# Shaping a minibinder against a bacterial lipoyl-binding domain

The surface in question was a patch of strands and loops, bordered by helices, on a bacterial lipoyl-binding domain-containing protein. An 87-residue minibinder covered it with two strands and a helix.

Target sequence: MAAPSDRRYTRTHVWARRGDNGDVQVGLTHVPGTYLGEAVYVELPPLDAEVAIGEPVGLIESSSAVCEVVAPVSGIIVEINPAAEHSPETITADPYGEGWLLMVRPAAPAELDSLLTCEEYERLAG

Starting binder: SIVFSPDIVGMMLVRNEEAPDGAYDLILYTEDGVEEHLGESLPPDDFDEAERIVRKLFRKYYPNHDPEAALEFIRRAFEAIRRRRRR

Modelled complex:
């Protein structure tokens, strides 16, 4: 398990990374892929939806599993990765890169600092 | 002695390969780490039975937790699964 050091993590296997404009990019770690294998469907909140930290906001489905996506920070959805609809397998094939899910404009930027570091996440996950 | 259940922070359903009817196991994410559910599998085509099983398992293993969030997740997930099976 190789969790990148440039982002923060939740206990539900979600990563969150602050972008240049302060919006937060959100994706899954590699762990859900161990149950999912190849993702075939994703359900995410629409643009402009308000989400709260800890809120279940989406589902990722494969032939083998369904994973809940839990919001890592509170805010407004400002972008959804087009690959989620068109190429959902990318979510499990490249979870830390092209498989990102959402961009959130944070309502409470300090929430990101309260999440796990990569070292803390790796100790928890494995 | 008192046993304190850890907080449940998220969930996953995983197909049980040993179940011939395509049943799913509920996995709970806790504050302490991922916890596999080692009980009964859930039938995706019978939500009333799935609900009964979940409430039973919560009474047994997580008596201090409200099962409603798990039931809502399972309802959403099984609706998605049934949609894909029916074409």
């Amino acid at each position: 398990m190789a969790a990148p050091s440039d982002r923060r993590y939740t206990r539900t296997h979600v990563w969150a990374r602050r972008g240049d404009n302060g919006d937060v990019q959100v994706g899954l770690t590699h762990v859900p892929g161990t149950y999912l294998g190849e993702a075939v469907y994703v359900e995410l909140p629409p643009l402009d939806a308000e989400v709260a930290i800890g809120e279940p906001v989406g589902l990722i489905e494969s032939s083998s599993a369904v994973c809940e996506v839990v919001a890592p920070v509170s805010g407004i959805i400002v972008e959804i990765n087009p690959a989620a609809e068109h190429s959902p397998e990318t979510i499990t094939a490249d979870p830390y890169g092209e498989g990102w899910l959402l961009m959130v404009r944070p309502a409470a930027p300090a929430e990101l600092d309260s999440l796990l570091t990569c070292e803390e996440y790796e100790r928890l996950a494995g | 002695s008192i046993v304190f259940s850890p907080d449940i922070v998220g969930m996953m359903l995983v197909r049980n390969e040993e179940a011939p009817d395509g049943a799913y196991d509920l996995i709970l994410y806790t504050e302490d780490g991922v916890e596999e559910h080692l009980g009964e599998s859930l039938p995706p085509d019978d939500f009333d039975e799935a609900e009964r099983i979940v409430r039973k398992l919560f009474r047994k293993y997580y008596p201090n937790h409200d099962p409603e969030a798990a039931l809502e997740f399972i309802r959403r997930a099984f609706e998605a699964i049934r949609r894909r099976r029916r074409r």

Binder strand 1 paired its backbone with the target's S64, V66 and E68. Strand 2 lay by the target's T12, H13 and Y35, and helix 2 crossed its L59, E61 and V66.

Every structure and binding effect here was computed, and none was measured. Each variant was built on the best design so far, the baseline, and compared with it. Changes always refer to the binder.

## 1. Positions 12 and 81

Changing M to F at position 12 and I to N at position 81 was predicted to be a setback. On strand 1, F12 touched the target's P32, Y35 and C67, as methionine had, but neighboring M11 lost its backbone hydrogen bonds to the target's E68. On helix 2, N81 traded a nonpolar contact with the target's V66 for a hydrogen bond to E61. Either disturbance could have been responsible.

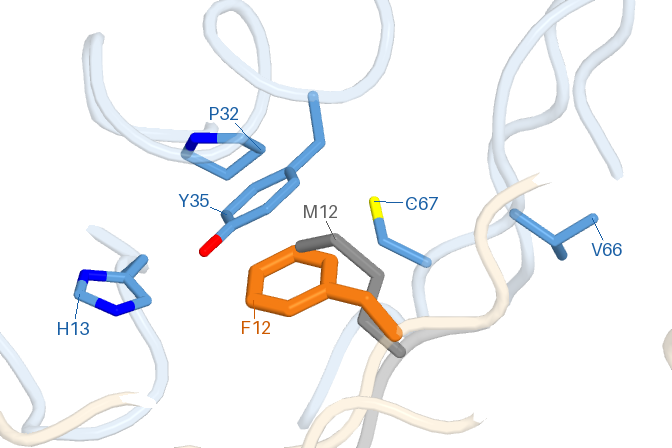
M to F at position 12 near the target's P32, Y35 and C67, with the old side chain gray, the new one orange and target residues blue. The close-ups each come from a single predicted structure, whose polar contacts are dashed; the text counts only contacts that most of the models share.

## 2. Position 73

The change was F to L at position 73, and the predicted effect was a looser hold. From helix 2, the aromatic ring had spanned the target's L59, V66 and E68. Leucine reached only E68, which suggested that greasiness alone was insufficient without the ring's breadth.

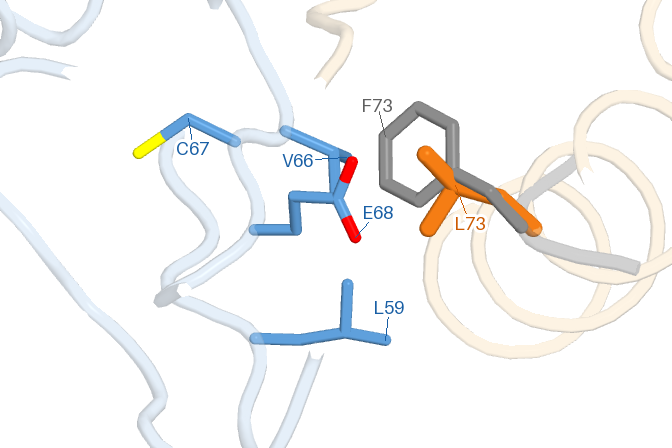
F to L at position 73, with the target's L59, V66 and E68.

## 3. Positions 9, 31 and 80

With V to S at position 9, E to L at position 31 and A to R at position 80, the target was expected to be held about equally tightly. S9 only grazed the target's T12, where valine had nestled. Loop residue L31 kept the hydrogen bond to the target's R11, which needed only its backbone. On helix 2, R80 reached the target's Y41 and formed a salt bridge with E61, while binder F73 shifted from L59 to C67. Gains and losses may have canceled, and the baseline stood.

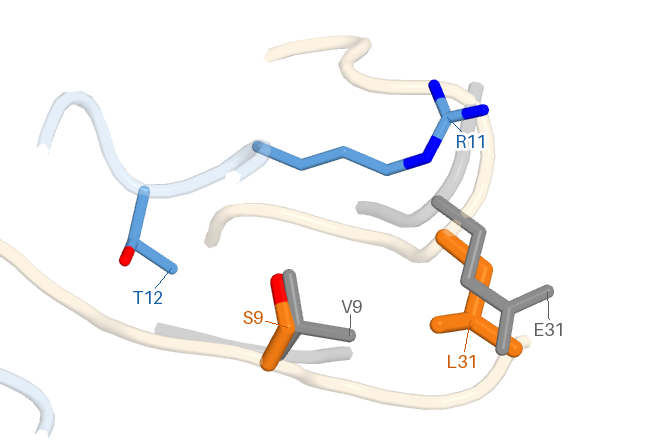
V to S at position 9 and E to L at position 31, beside the target's R11 and T12.

## 4. Positions 9 and 27

In the variant with V to I at position 9 and I to W at position 27, the modelled hold was essentially unchanged. I9 added the target's R11 to the existing T12 contact. On strand 2, however, W27 hardly met the target's Y35, against which isoleucine had rested. A larger side chain had not meant more contact, and neither change was kept.

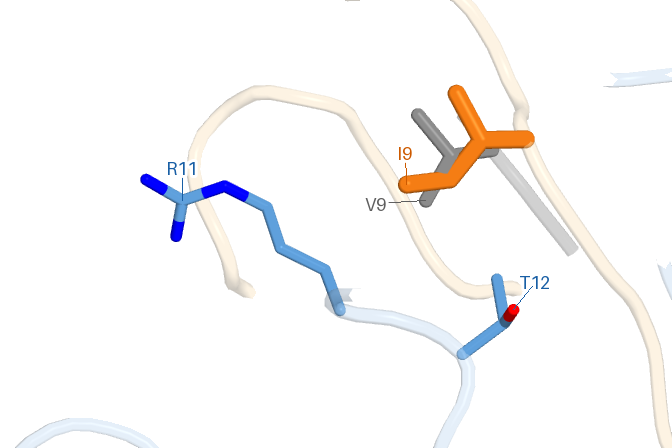
V to I at position 9, with the target's R11 and T12.

## 5. Positions 11 and 84

Changing M to F at position 11 and R to L at position 84 was computed to be an improvement. F11 preserved strand 1's backbone bonds to the target's E68. Near the end of helix 2, L84 gave up arginine's salt bridge with the target's E61 and settled against V40, while binder A80 moved against E61. Burying nonpolar surface may have outweighed an exposed charge pair, though neither change was tested alone. Both entered the baseline.

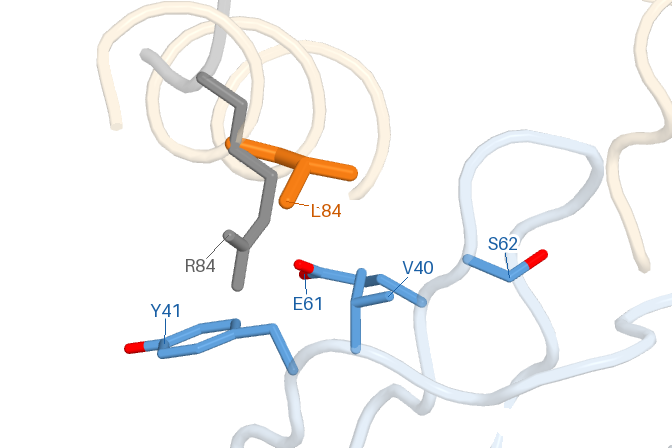
R to L at position 84, with the target's V40, Y41 and E61.

## 6. Positions 37 and 80

The changes were H to P at position 37 and A to L at position 80, and the predicted hold was tighter. Loop position 37 made no lasting contact either way. Where alanine had touched the target's E61, L80 reached Y41 and L59, natural partners for a hydrophobic side chain. Binder R83 lost a salt bridge to the target's E43. The leucine offered the more visible explanation, but proline might have stiffened the loop. Both were carried forward.

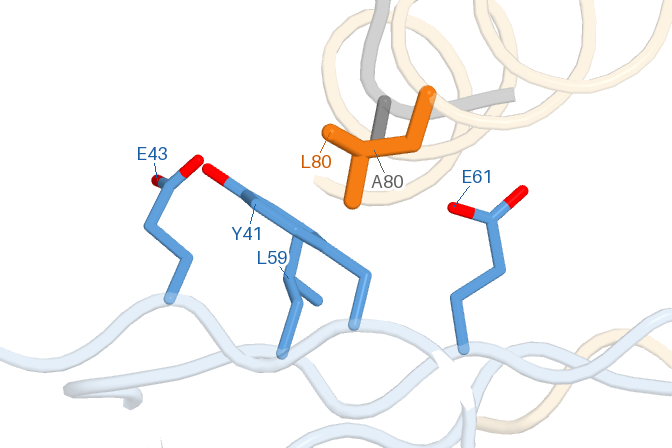
A to L at position 80, among the target's Y41, L59 and E61.

## 7. Positions 30 and 81

Had T to H at position 30 and I to L at position 81 been adopted, the target was predicted to be held more weakly. On strand 2, H30 lost only a glancing touch on the target's R11. L81 kept both the backbone hydrogen bond to the target's E61 and the contact with V66. The contacts did not explain this result.

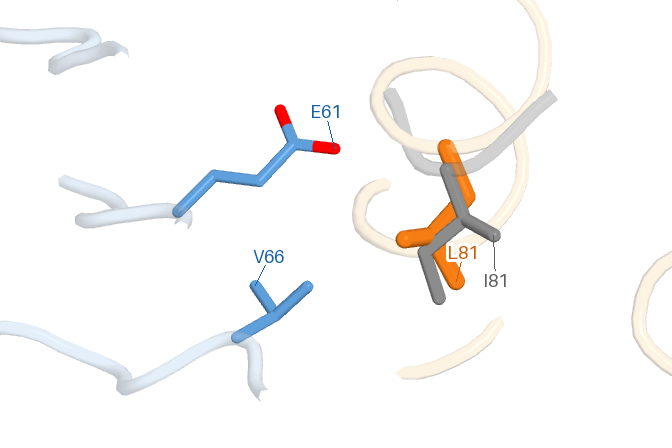
I to L at position 81, with the target's E61 and V66.

## 8. Position 9

In the variant with V to L at position 9, the computed hold was stronger. Valine had leaned on the target's T12, whereas the longer leucine reached R11. Arginine's stem offers a nonpolar surface, which leucine plausibly used. Isoleucine had also reached R11 without a gain, but its companion change clouded that comparison. L9 joined the baseline.

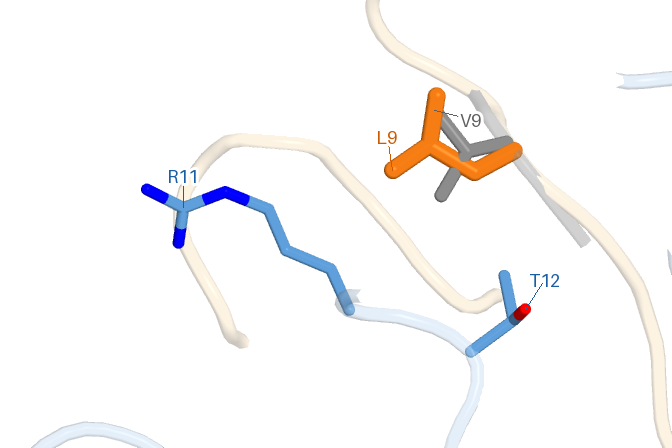
V to L at position 9, beside the target's R11 and T12.

## 9. Positions 4 and 31

Changing F to Y at position 4 and E to D at position 31 was predicted to be a wash. Loop position 4 stayed clear of the target. D31 lost the backbone hydrogen bond to the target's R11 and merely brushed it, suggesting that this bond mattered little. The baseline remained.

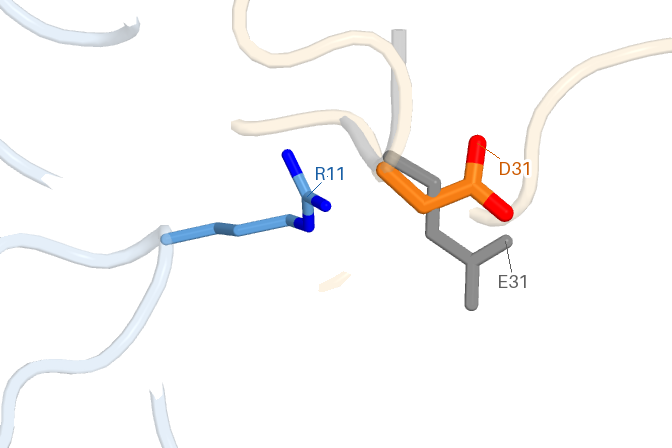
E to D at position 31, next to the target's R11.

## 10. Positions 15 and 80

The changes were R to H at position 15 and L to N at position 80, and the modelled hold was looser. H15 retained strand 1's pairing with the target's S64. N80 still touched the target's Y41 and made hydrogen bonds to E43 and E61, but left L59. Binder I81 and L84 also lost contacts with E61. Polar groups must shed water to bond, so the new bonds probably repaid little of the lost packing.

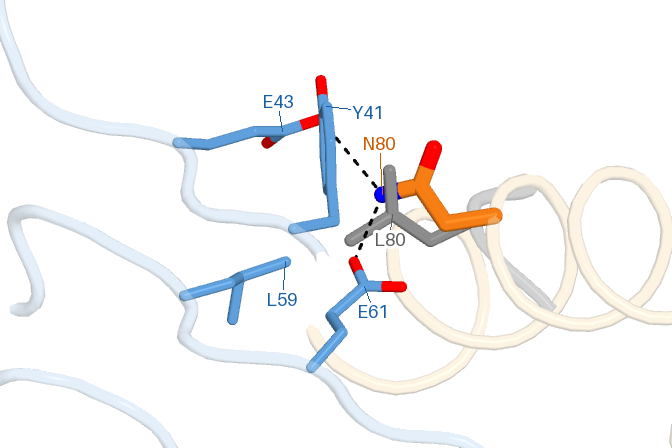
L to N at position 80, with the target's Y41, E43, L59 and E61.

## 11. Position 2

With I to E at position 2, the target was expected to be held just as tightly. Neither side chain at this loop position engaged the target, so the added charge had no evident partner. The change was left behind.

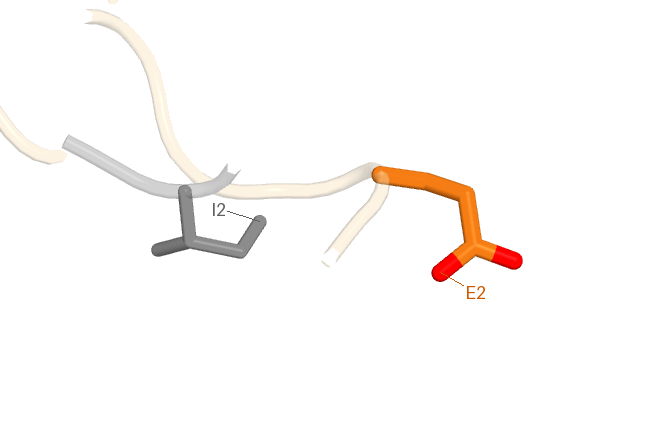
I to E at position 2, with the old binder laid onto the new pose and no target residue near enough to draw.

## 12. Positions 10, 29 and 83

In the variant with G to A at position 10, Y to I at position 29 and R to A at position 83, the predicted hold was stronger. Alanine's methyl group gave strand 1 a contact with the target's T12, which glycine had only skimmed. On strand 2, I29 kept T12 but gave up tyrosine's contact with the target's H13. Position 83 had no persistent contact before or after. A snugger fit around T12 was one possible reason, and all three changes entered the baseline.

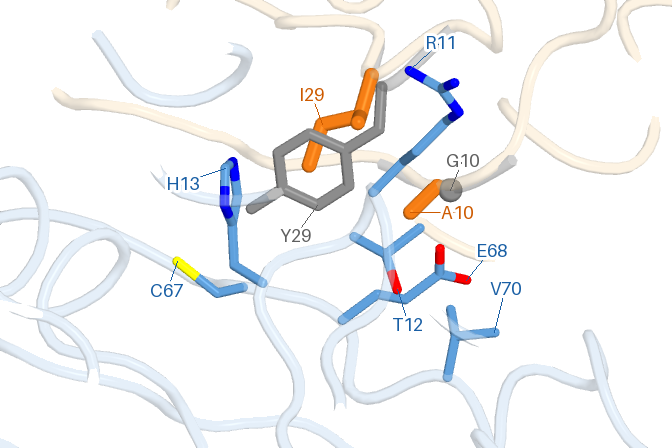
Y to I at position 29 and G to A at position 10, around the target's T12 and H13.

## 13. Positions 10, 14 and 33

Changing A to L at position 10, V to A at position 14 and G to A at position 33 was predicted to be a large setback. L10 added a contact with the target's E68, and loop residue A33 met its L124. But on strand 1, A14 largely withdrew from the target's Y35, although binder I27 gained contact there. Binder I29 and E35 lost their packing against the target's T12 and H13, respectively. Crowding at position 10 or a hollow at position 14 could have unsettled the fit.

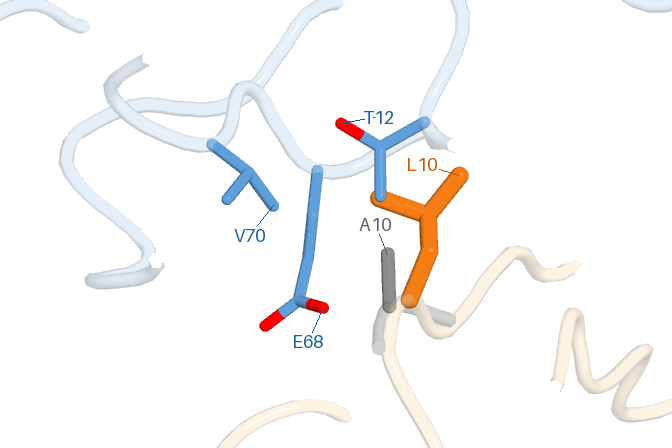
A to L at position 10, with the target's T12, E68 and V70.

## 14. Positions 73 and 80

The changes were F to R at position 73 and L to A at position 80, and the computed hold was looser. R73 formed a salt bridge with the target's E68 and touched P56, but abandoned L59 and V66. A80 fell short of the target's Y41 and scarcely reached L59. Binder R76 and A77 also lost their packing. The charge pair apparently could not replace helix 2's hydrophobic footing.

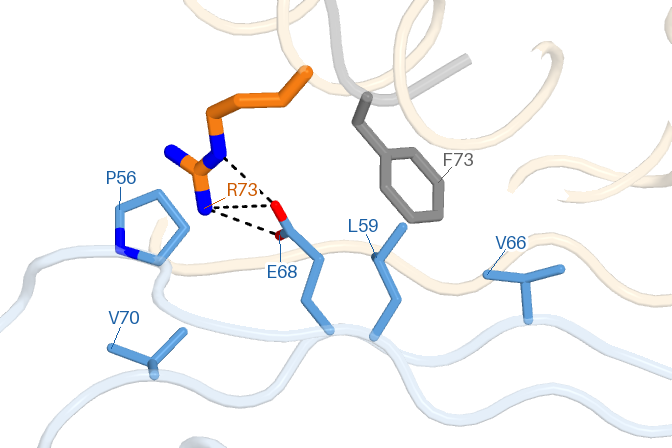
F to R at position 73, with the target's P56, L59, V66 and E68.

## 15. Position 2

With I to E at position 2, now on the newer baseline, the target was again predicted to be held equally tightly. The position still lay outside the interface, and isoleucine stayed.

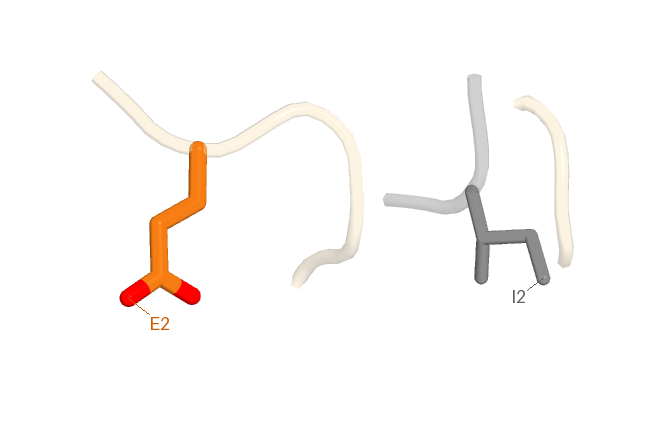
I to E at position 2, with the old binder superimposed on the new pose and no target residue close enough to show.

## 16. Positions 31 and 60

In the variant with E to D at position 31 and K to R at position 60, the modelled hold was about the same. This time D31 kept its backbone bond to the target's R11, and position 60, on helix 1, made no regular contact. Both changes preserved charge, and neither was retained.

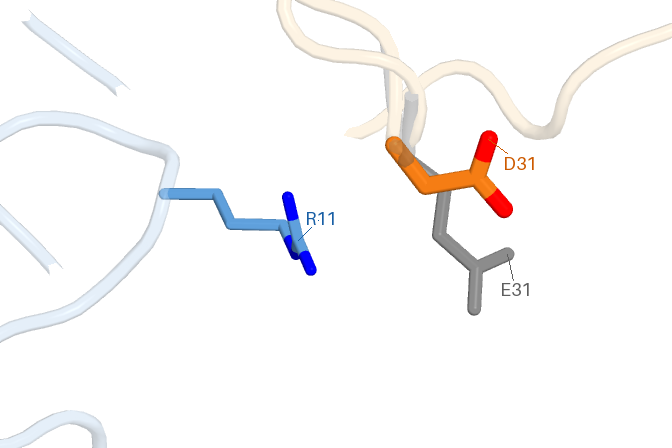
E to D at position 31, with the target's R11.

## 17. Positions 15 and 35

Changing R to Q at position 15 and E to Q at position 35 was computed to be a wash. Q15 lost a hydrogen bond to the backbone of the target's S63 but stayed paired with S64. In the binder's loop, Q35 lost glutamate's hydrogen bonds to the target's H13 and Y35, and binder I29 slipped off T12. These contacts seemed dispensable, though the baseline was kept.

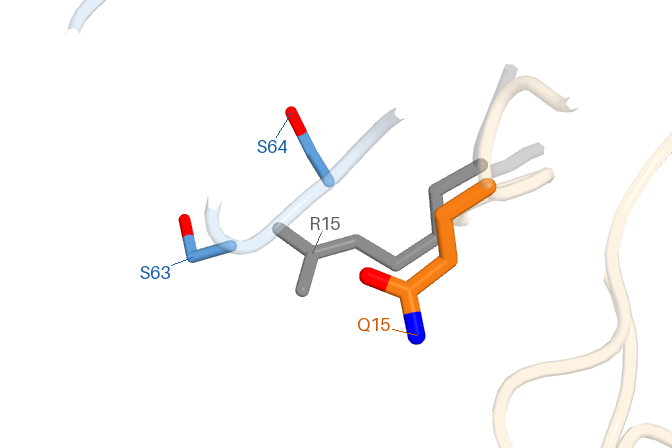
R to Q at position 15, beside the target's S63 and S64.

## 18. Positions 24, 49 and 57

The changes were Y to W at position 24, E to D at position 49 and L to Y at position 57, and the predicted hold was neither tighter nor looser. On strand 2, W24 rested against the target's S64 and A65, which tyrosine had only brushed, while binder E31 lost its bond to the target's R11. The other positions, on helix 1, stayed off the target. Such small target side chains perhaps offered tryptophan little to bury, and nothing was carried forward.

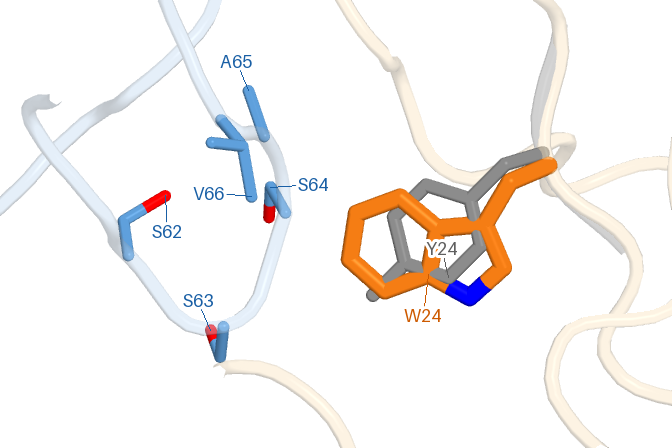
Y to W at position 24, near the target's S63, S64 and A65.

## 19. Position 81

Had I to H at position 81 been adopted, the target was expected to be held more weakly. Histidine lost both the contact with the target's V66 and the backbone bond to E61, and binder L84 shifted from the target's V40 to Y41. Like asparagine earlier, a polar residue seemed a poor partner for V66. Leucine had kept that contact in a variant that also fared worse, so shape may have mattered too.

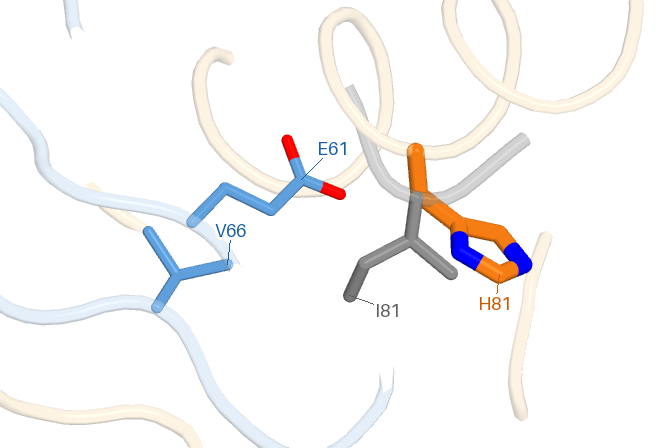
I to H at position 81, with the target's E61 and V66.

## What the target wanted

The best design came from variant 12, and was predicted to bind far better than the start, with a confidently modelled interface. It carried L9, A10, F11, I29, P37, L80, A83 and L84.

Final binder: SIVFSPDILAFMLVRNEEAPDGAYDLILITEDGVEEPLGESLPPDDFDEAERIVRKLFRKYYPNHDPEAALEFIRRAFELIRALRRR

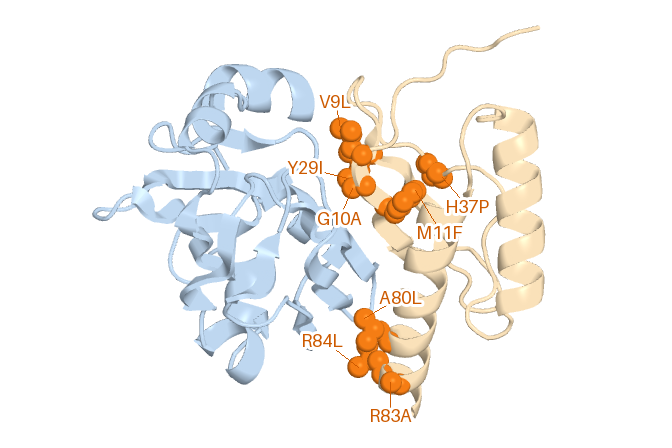
The final complex, with the target pale blue, the binder pale orange and side chains that differ from the start as orange spheres.

The predictions favored keeping the backbone of binder residues 11, 13 and 15 paired with the target's E68, V66 and S64. Around that seam they favored nonpolar side chains of suitable size: leucine at position 9 against the target's R11, and, less certainly, A10 and I29 against its T12 and M12 and V14 against its Y35.

On helix 2, they favored an aromatic ring at position 73 over the target's L59 and V66, and isoleucine at position 81 against V66. Leucines at position 80, against the target's Y41 and L59, and position 84, against its V40, also looked useful, although each arrived with another change.

The predictions argued against shrinking F73, putting polar residues at position 81, or combining bulk at position 10 with a trimmed position 14. Above all, they disfavored giving up hydrophobic contact on helix 2 for a hydrogen bond or salt bridge, even beside the target's glutamates.